The target is a DUF2190 family protein from a Candidatus Bathyarchaeota archaeon.

Target sequence: MTDLWPDAEVGEMISDGTALSFEAASTITKGDLVYLSADMTVSKCTSASQHSLGVALTTVETGEVCSVCTRGVVKVTAGDAIARGENVQTDADAQAVTLADGSVAYDQTEIPDRIARAVGVALQTFASGDTGLIHVSKA

Starting minibinder sequence: SDEFSEKQQQLVRFILSVFAKYKEFAENSYEIFNEYGGLEDFANFMRNFFGVKDFSEGQMAKLKQIFFDFVEELKQ

Computed backbone of the complex, before any changes:
């Protein structure tokens, strides 16, 4: 495992940015990608199709308040290989993976969903299971 | 050469149309690549999101400049 920032924990925001608080509707582990599952409420991502708003900065139980990075540089776990500069999305385990269909789709009808699934950009190359930095820029 | 083929020009127009429609996405991408920007990183971004392939290094540099100029116009 290549870890270029070993002093930072997975789920630690290492830049200035935005952290917002939401109620948790599931158990969430620090570093999980999360999505809005209800008004001002987040859950751990469980599907690659979910539109993640960012990365959990705290480990919480259901009903507790979760701090979420919606913009900034944060350490995450890669669920698959990611090349530096690629857009990233969630996988089914709330880990970061390359945005699906990155080599093929010119279809305008797919663009809104692809933008919504994109959480940010990988700032380093990841092998599957690596921890490392992404820039979260939720649109 | 740095000139785009007809098919490449069509793809560039499509890319710019997406950025024109989704301006926040364009501005966020610009911020990242302006601050951290290596050409290889930009190429990976373009390949990953838009399927941009078969562009030479010179053509990719030209596309990056077109994108940056476009976003600078949006910010004004």
């Amino acid at each position: 495992m290549t870890d270029l920032w070993p002093d930072a924990e997975v789920g630690e925001m290492i830049s200035d940015g935005t952290a917002l608080s939401f109620e948790a509707a599931s158990t969430i582990t620090k570093g999980d990608l999360v999505y809005l599952s209800a008004d001002m409420t987040v859950s751990k991502c469980t599907s690659a199709s979910q539109h993640s708003l960012g990365v959990a900065l705290t480990t919480v139980e259901t009903g507790e308040v979760c701090s979420v990075c919606t913009r900034g540089v944060v350490k995450v776990t890669a669920g698959d290989a990611i090349a530096r500069g690629e857009n990233v999305q969630t996988d089914a385990d709330a880990q970061a993976v390359t945005l699906a269909d990155g080599s093929v789709a010119y279809d305008q009808t797919e663009i809104p969903d692809r933008i919504a699934r994109a959480v940010g950009v990988a700032l380093q190359t990841f092998a599957s299971g690596d921890t490392g930095l992404i820039h979260v820029s939720k649109a | 050469s740095d000139e785009f083929s007809e098919k490449q020009q069509q793809l560039v127009r499509f890319i710019l149309s997406v950025f024109a429609k989704y301006k926040e996405f364009a501005e966020n991408s610009y911020e990242i690549f302006n601050e951290y920007g290596g050409l290889e990183d930009f190429a990976n971004f373009m390949r990953n999101f838009f399927g941009v392939k078969d562009f030479s290094e010179g053509q990719m540099a030209k596309l990056k400049q077109i994108f940056f100029d476009f976003v600078e116009e949006l910010k004004q």

All structures and binding effects described here are inferred by computation, and none has been observed experimentally.

The first step puts methionine in place of Phe49, in the binder's third helix, and the design is predicted to bind better. Like the phenylalanine, methionine lies against the target's Asn87, Leu99, Arg114 and Ile115, with its backbone hydrogen-bonded to Arg114. The differences appear around it: the target's Ile111 gains the binder's Phe50 as a partner and loses Tyr22, while binder Gly51 gives up a backbone hydrogen bond to target Gly102. A flexible hydrophobic chain may fit this site more easily than a rigid ring. The Met49 design becomes the baseline, the best design so far and the one on which the next substitution is made.

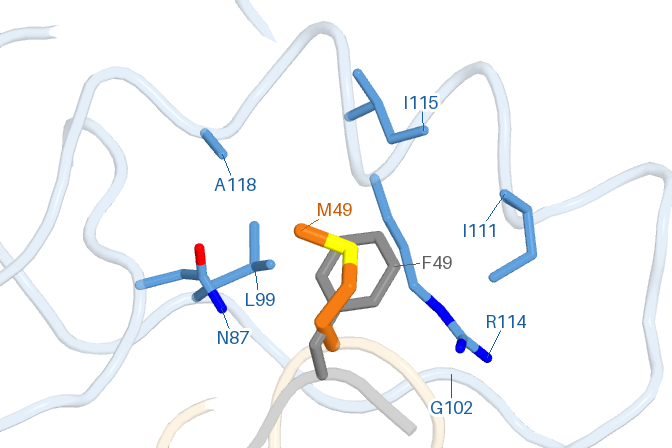
Methionine (orange) in place of the binder's Phe49 (gray), with target residues in blue, including Asn87, Leu99, Arg114 and Ile115. Throughout, dashed lines are the polar contacts of just the one model drawn; the text counts only contacts that most of the models share.

Next comes lysine in place of Gln10, in the binder's first helix, which is predicted to weaken binding greatly. Glutamine only grazes the target's Tyr106, and lysine finds no lasting partner. So small a change in contacts does not explain so large a drop. The baseline keeps Gln10.

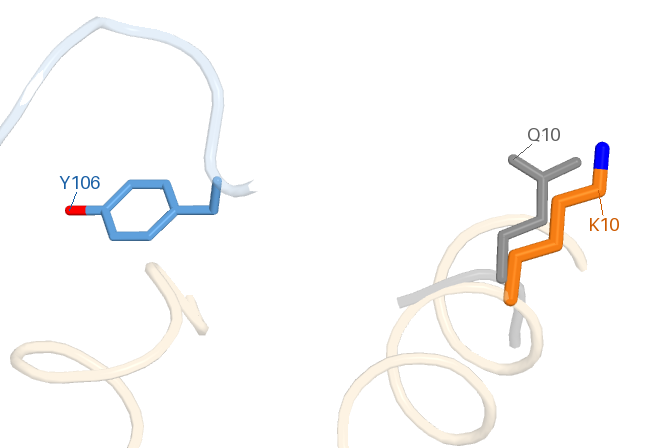
Lysine in place of binder Gln10, shown with the target's Tyr106.

With leucine in place of Gly37, in the loop between the binder's second and third helices, the design ranks far lower. The glycine makes no persistent contact with the target, yet the variant cannot be placed on the target reliably. Glycine can adopt backbone angles that are costly for other residues, so it may be needed for the turn that positions the two helices. It stays.

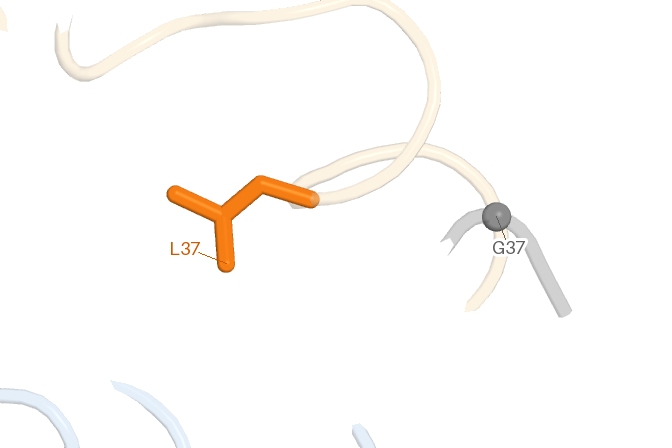
Leucine in place of binder Gly37, overlaid on the baseline's pose, with no target residue near enough to draw.

The fourth step, asparagine in place of the binder's Gln10, is expected to give a weaker binder. Asparagine keeps the amide but is one carbon shorter, and the light touch on the target's Tyr106 disappears. Both replacements at this position lose that touch, so glutamine may contribute a little there, although the contacts do not say why lysine fares so much worse. Gln10 is retained.

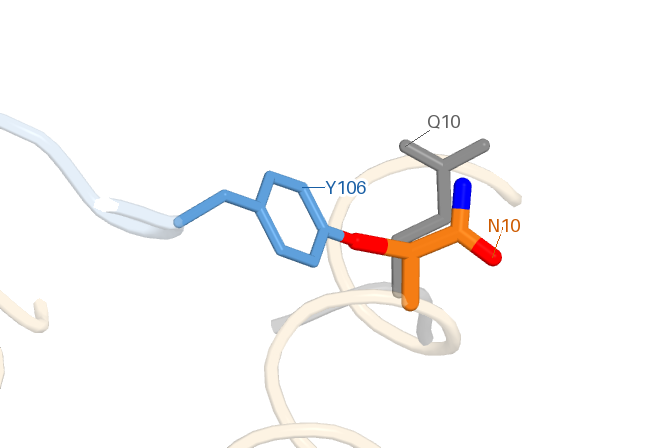
Asparagine in place of binder Gln10, with the target's Tyr106.

Phenylalanine in place of Lys7, also in the binder's first helix, is predicted to diminish binding sharply. In the baseline, this residue hydrogen-bonds to the target's Tyr106 through its backbone. The variant has no dependable binding pose, so there are no new contacts to compare. A large hydrophobic ring may be ill suited to a position where a polar side chain can face the solvent. The substitution is dropped.

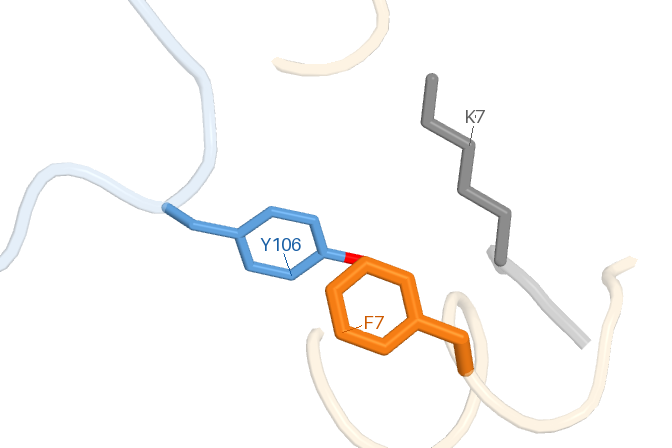
Phenylalanine in place of binder Lys7, superimposed on the baseline's pose beside the target's Tyr106.

Arginine in place of the binder's Lys7 ranks lower than the baseline. It preserves both the positive charge and the backbone hydrogen bond to the target's Tyr106. Farther off, the salt bridge between binder Arg47 and target Glu86 is lost. That loss may contribute, but nothing in the local contacts accounts for the result, and arginine is not kept.

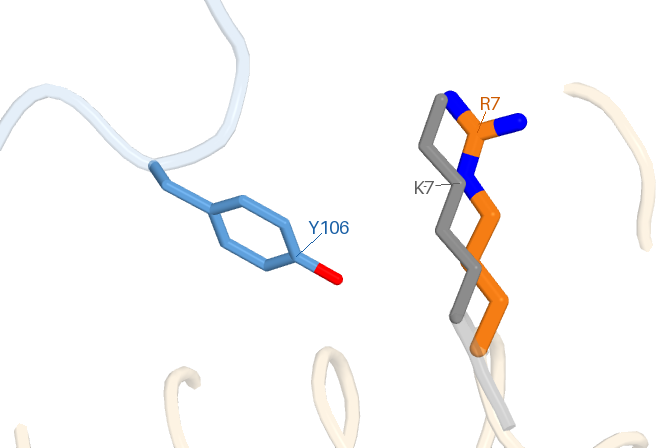
Arginine in place of binder Lys7, shown with the target's Tyr106.

The seventh step places methionine in place of Phe50, in the binder's third helix, and the result is expected to be a much weaker binder. The phenylalanine ring rests against Ile111 on a target helix, whereas methionine only brushes Ile111 and Tyr106. This spot seems to need the broad hydrophobic face of a ring, so Phe50 remains. The same exchange was favored one residue earlier, which shows how much a substitution depends on its surroundings.

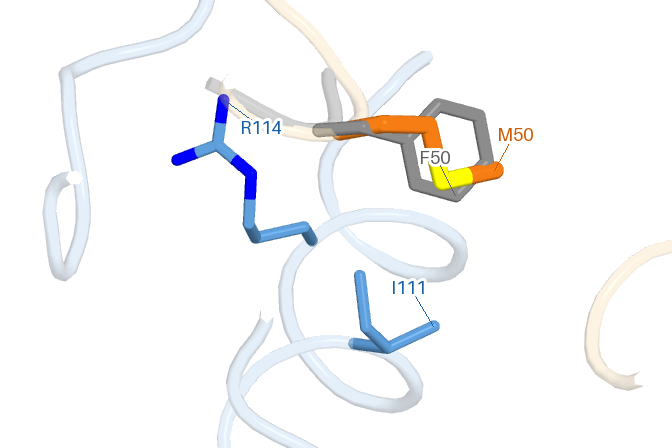
Methionine in place of binder Phe50, with the target's Ile111 and Arg114.

Glutamate in place of the binder's Lys7 is predicted to boost binding. The backbone hydrogen bond to the target's Tyr106 goes, and glutamate makes no consistent target contact, so direct contacts do not explain the gain. One possibility is that negative charge near the start of the helix complements the helix dipole and steadies the binder. That would fit glutamate ranking above lysine, arginine and phenylalanine, but it remains an inference. The baseline now carries both Glu7 and Met49.

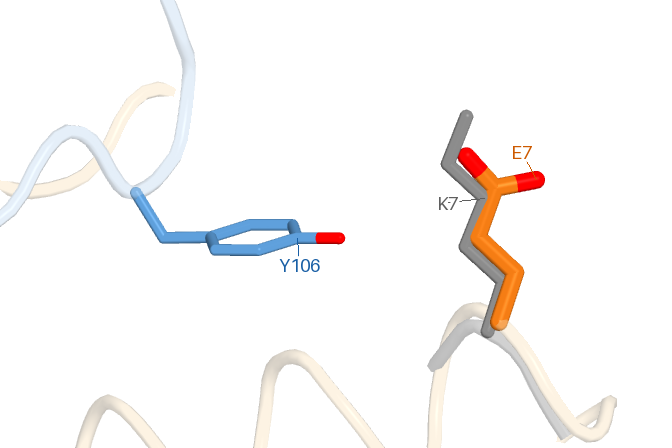
Glutamate in place of binder Lys7, shown with the target's Tyr106.

With leucine in place of Asp41, in the binder's third helix, the design is predicted to bind far worse. Aspartate lies against Arg84, in a target loop, and forms a salt bridge with it. Leucine is of broadly similar size but has no charge to offer the arginine, and the modelled complex no longer has a trustworthy arrangement. The charge pair probably helps anchor this helix, and Asp41 is kept.

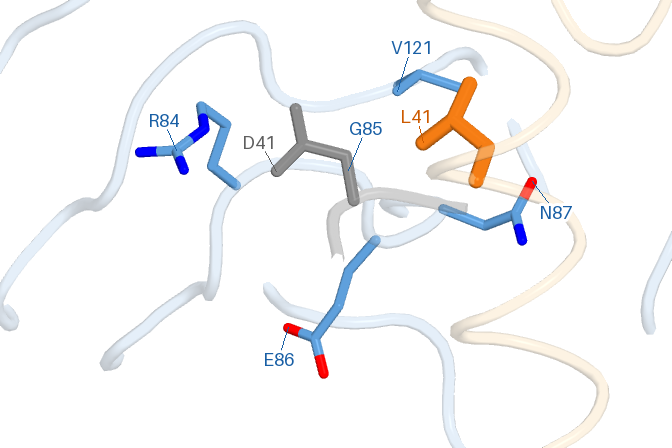
Leucine in place of binder Asp41, overlaid on the baseline's pose near the target's Arg84, Gly85 and Glu86.

The tenth step, glutamine in place of Asn44 on the same binder helix, is predicted to weaken binding. Asparagine hydrogen-bonds to the backbone of the target's Arg84, while the longer glutamine sits against Gly85 instead. Hydrogen bonds from the backbone of binder Phe45 to target Asn87, and from binder Asn48 to target Thr98, are also lost. A new one from binder Asn28 to the backbone of target Ser137 apparently does not compensate. The extra carbon likely puts the amide out of register, and the baseline is unchanged.

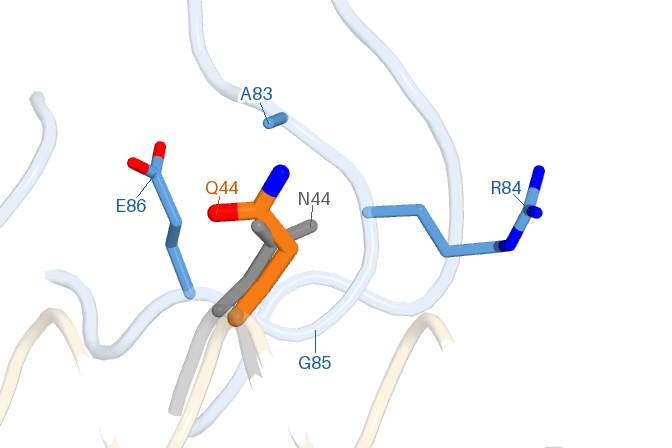
Glutamine in place of binder Asn44, with the target's Ala83, Arg84, Gly85 and Glu86.

Histidine in place of Asn48, a turn farther along the binder's third helix, ranks far lower. Asparagine nestles against the target's Glu86 and Asn87, hydrogen-bonding to both the backbone and side chain of Asn87 as well as to Thr98. With histidine, the binder's placement becomes uncertain. A compact amide can donate and accept hydrogen bonds at once, and the bulkier ring probably cannot match its geometry here. Asn48 stays.

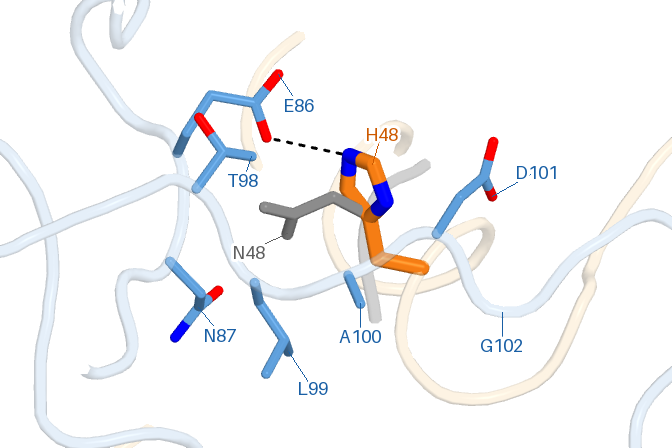
Histidine in place of binder Asn48, among target residues including Glu86, Asn87, Thr98 and Leu99.

Asparagine in place of Phe25, in the binder's second helix, is expected to make a far weaker binder. The phenylalanine covers the target's Ile115, and without it no reliable pose emerges. A small polar side chain is a poor partner for isoleucine, and removing the ring may also loosen the binder's own packing. The baseline keeps its phenylalanine.

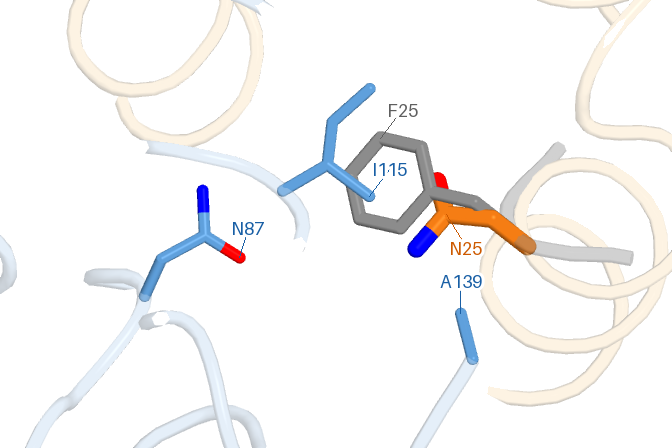
Asparagine in place of binder Phe25, with the target's Asn87, Ile115 and Ala139.

In the thirteenth step, glutamate in place of Asn28, also in the binder's second helix, is predicted to diminish binding greatly. Asparagine hydrogen-bonds to the target's Arg71 and touches Ser137. Glutamate contacts both and forms a salt bridge with Arg71, while binder Asn48 loses its hydrogen bond to target Thr98. Since the binder's Glu31 already pairs with Arg71, another acid may crowd the site with negative charge. An added salt bridge is no guarantee of improvement, and Asn28 is retained.

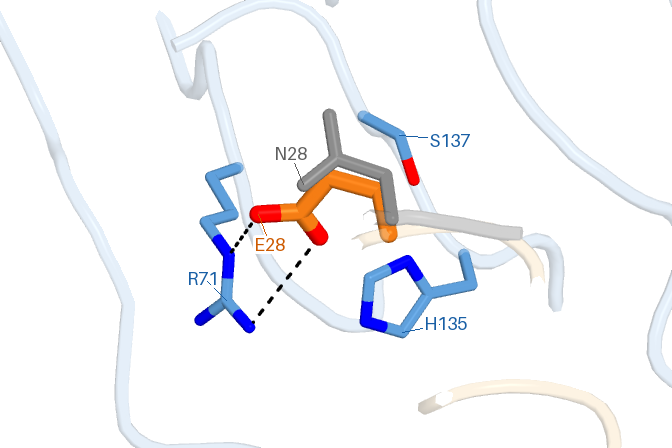
Glutamate in place of binder Asn28, with the target's Arg71, His135 and Ser137.

With tyrosine in place of Phe33, farther along that binder helix, the design is predicted to bind worse. Phenylalanine rests on the target's Gly85. Tyrosine keeps that contact, hydrogen-bonds to the Gly85 backbone and reaches target Val121. However, the binder's Phe45 loses its packing against Asn87 and Val121, along with its backbone hydrogen bond to Asn87. The added hydroxyl seems to win contacts at a neighbor's expense, and it is not carried forward.

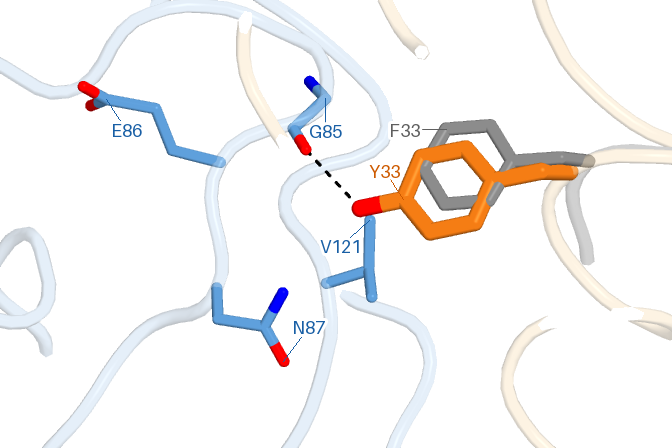
Tyrosine in place of binder Phe33, with the target's Gly85, Glu86, Asn87 and Val121.

Serine in place of the binder's Asn44 ranks lower than the baseline. Like glutamine, it touches the target's Gly85 but fails to hydrogen-bond to the Arg84 backbone. Binder Asn28 again gains a bond to the backbone of target Ser137, and this time the salt bridge from binder Arg47 to target Glu86 breaks. With both a longer and a shorter polar residue falling behind, asparagine appears to have the reach this site needs, and it stays.

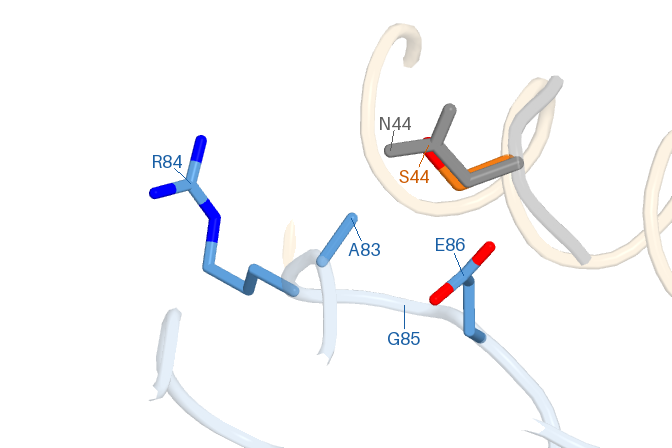
Serine in place of binder Asn44, with the target's Ala83, Arg84, Gly85 and Glu86.

Glutamate in place of the binder's Asp41 is predicted to weaken binding. It maintains the packing and salt bridge with the target's Arg84 and also touches Gly85. Elsewhere, binder Glu40 gains a salt bridge to Arg84, and the backbone of binder Glu7 bonds to target Tyr106. These added contacts do not explain the decline. Taken with the leucine result, it suggests that negative charge matters here and that the shorter acid presents it better. Asp41 is kept.

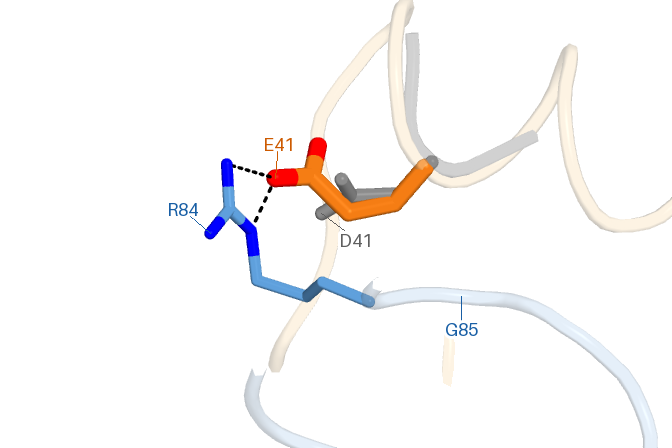
Glutamate in place of binder Asp41, with the target's Arg84 and Gly85.

The best design overall carries glutamate in place of Lys7 and methionine in place of Phe49. It ranks far higher than the starting design, and its interface is predicted with confidence.

Final sequence: SDEFSEEQQQLVRFILSVFAKYKEFAENSYEIFNEYGGLEDFANFMRNMFGVKDFSEGQMAKLKQIFFDFVEELKQ

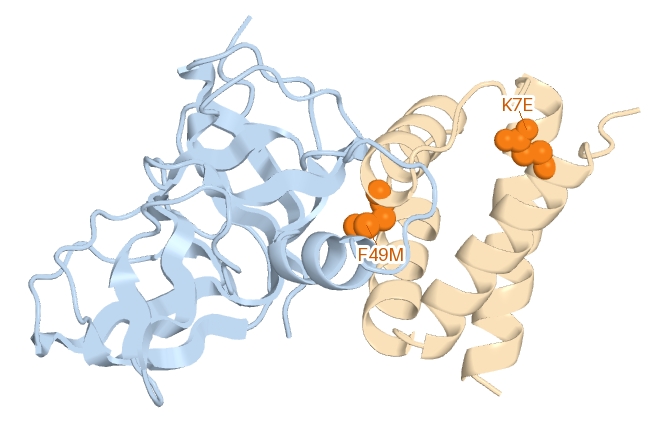
The whole final complex, with the target pale blue, the binder pale orange and the substituted side chains, Glu7 and Met49, as orange spheres.

For this target, the predictions favor hydrophobic cover over the helix bearing Ile111 and Ile115, with aromatic rings at binder positions 25 and 50 and a flexible methionine at 49. The binder's Leu11, Phe14, Val18 and Tyr22 extend this cover across the target's Tyr106, Ile111, Pro112 and Ile115, while binder Ile32, Tyr36 and Phe45 meet the strand and loop surface around target Val121 and Leu123. Those supporting positions were not varied, so their roles are inferred from contacts alone.

Along the target's Arg84 to Asn87, the predictions favor short, precisely placed polar side chains on the binder: aspartate at 41 and asparagines at 44 and 48, with Arg47 pairing with target Glu86. At the target's Arg71, they favor a neutral asparagine at binder position 28 beside the charged Glu31. They also prefer phenylalanine at 33, glycine in the loop at 37, glutamine at 10 and glutamate at 7. The changes they disfavor are removing the rings at 25 and 50, resizing the fitted polar residues, putting hydrophobic bulk at 7, 37 or 41, and adding a hydrogen bond or salt bridge that disturbs contacts already in place.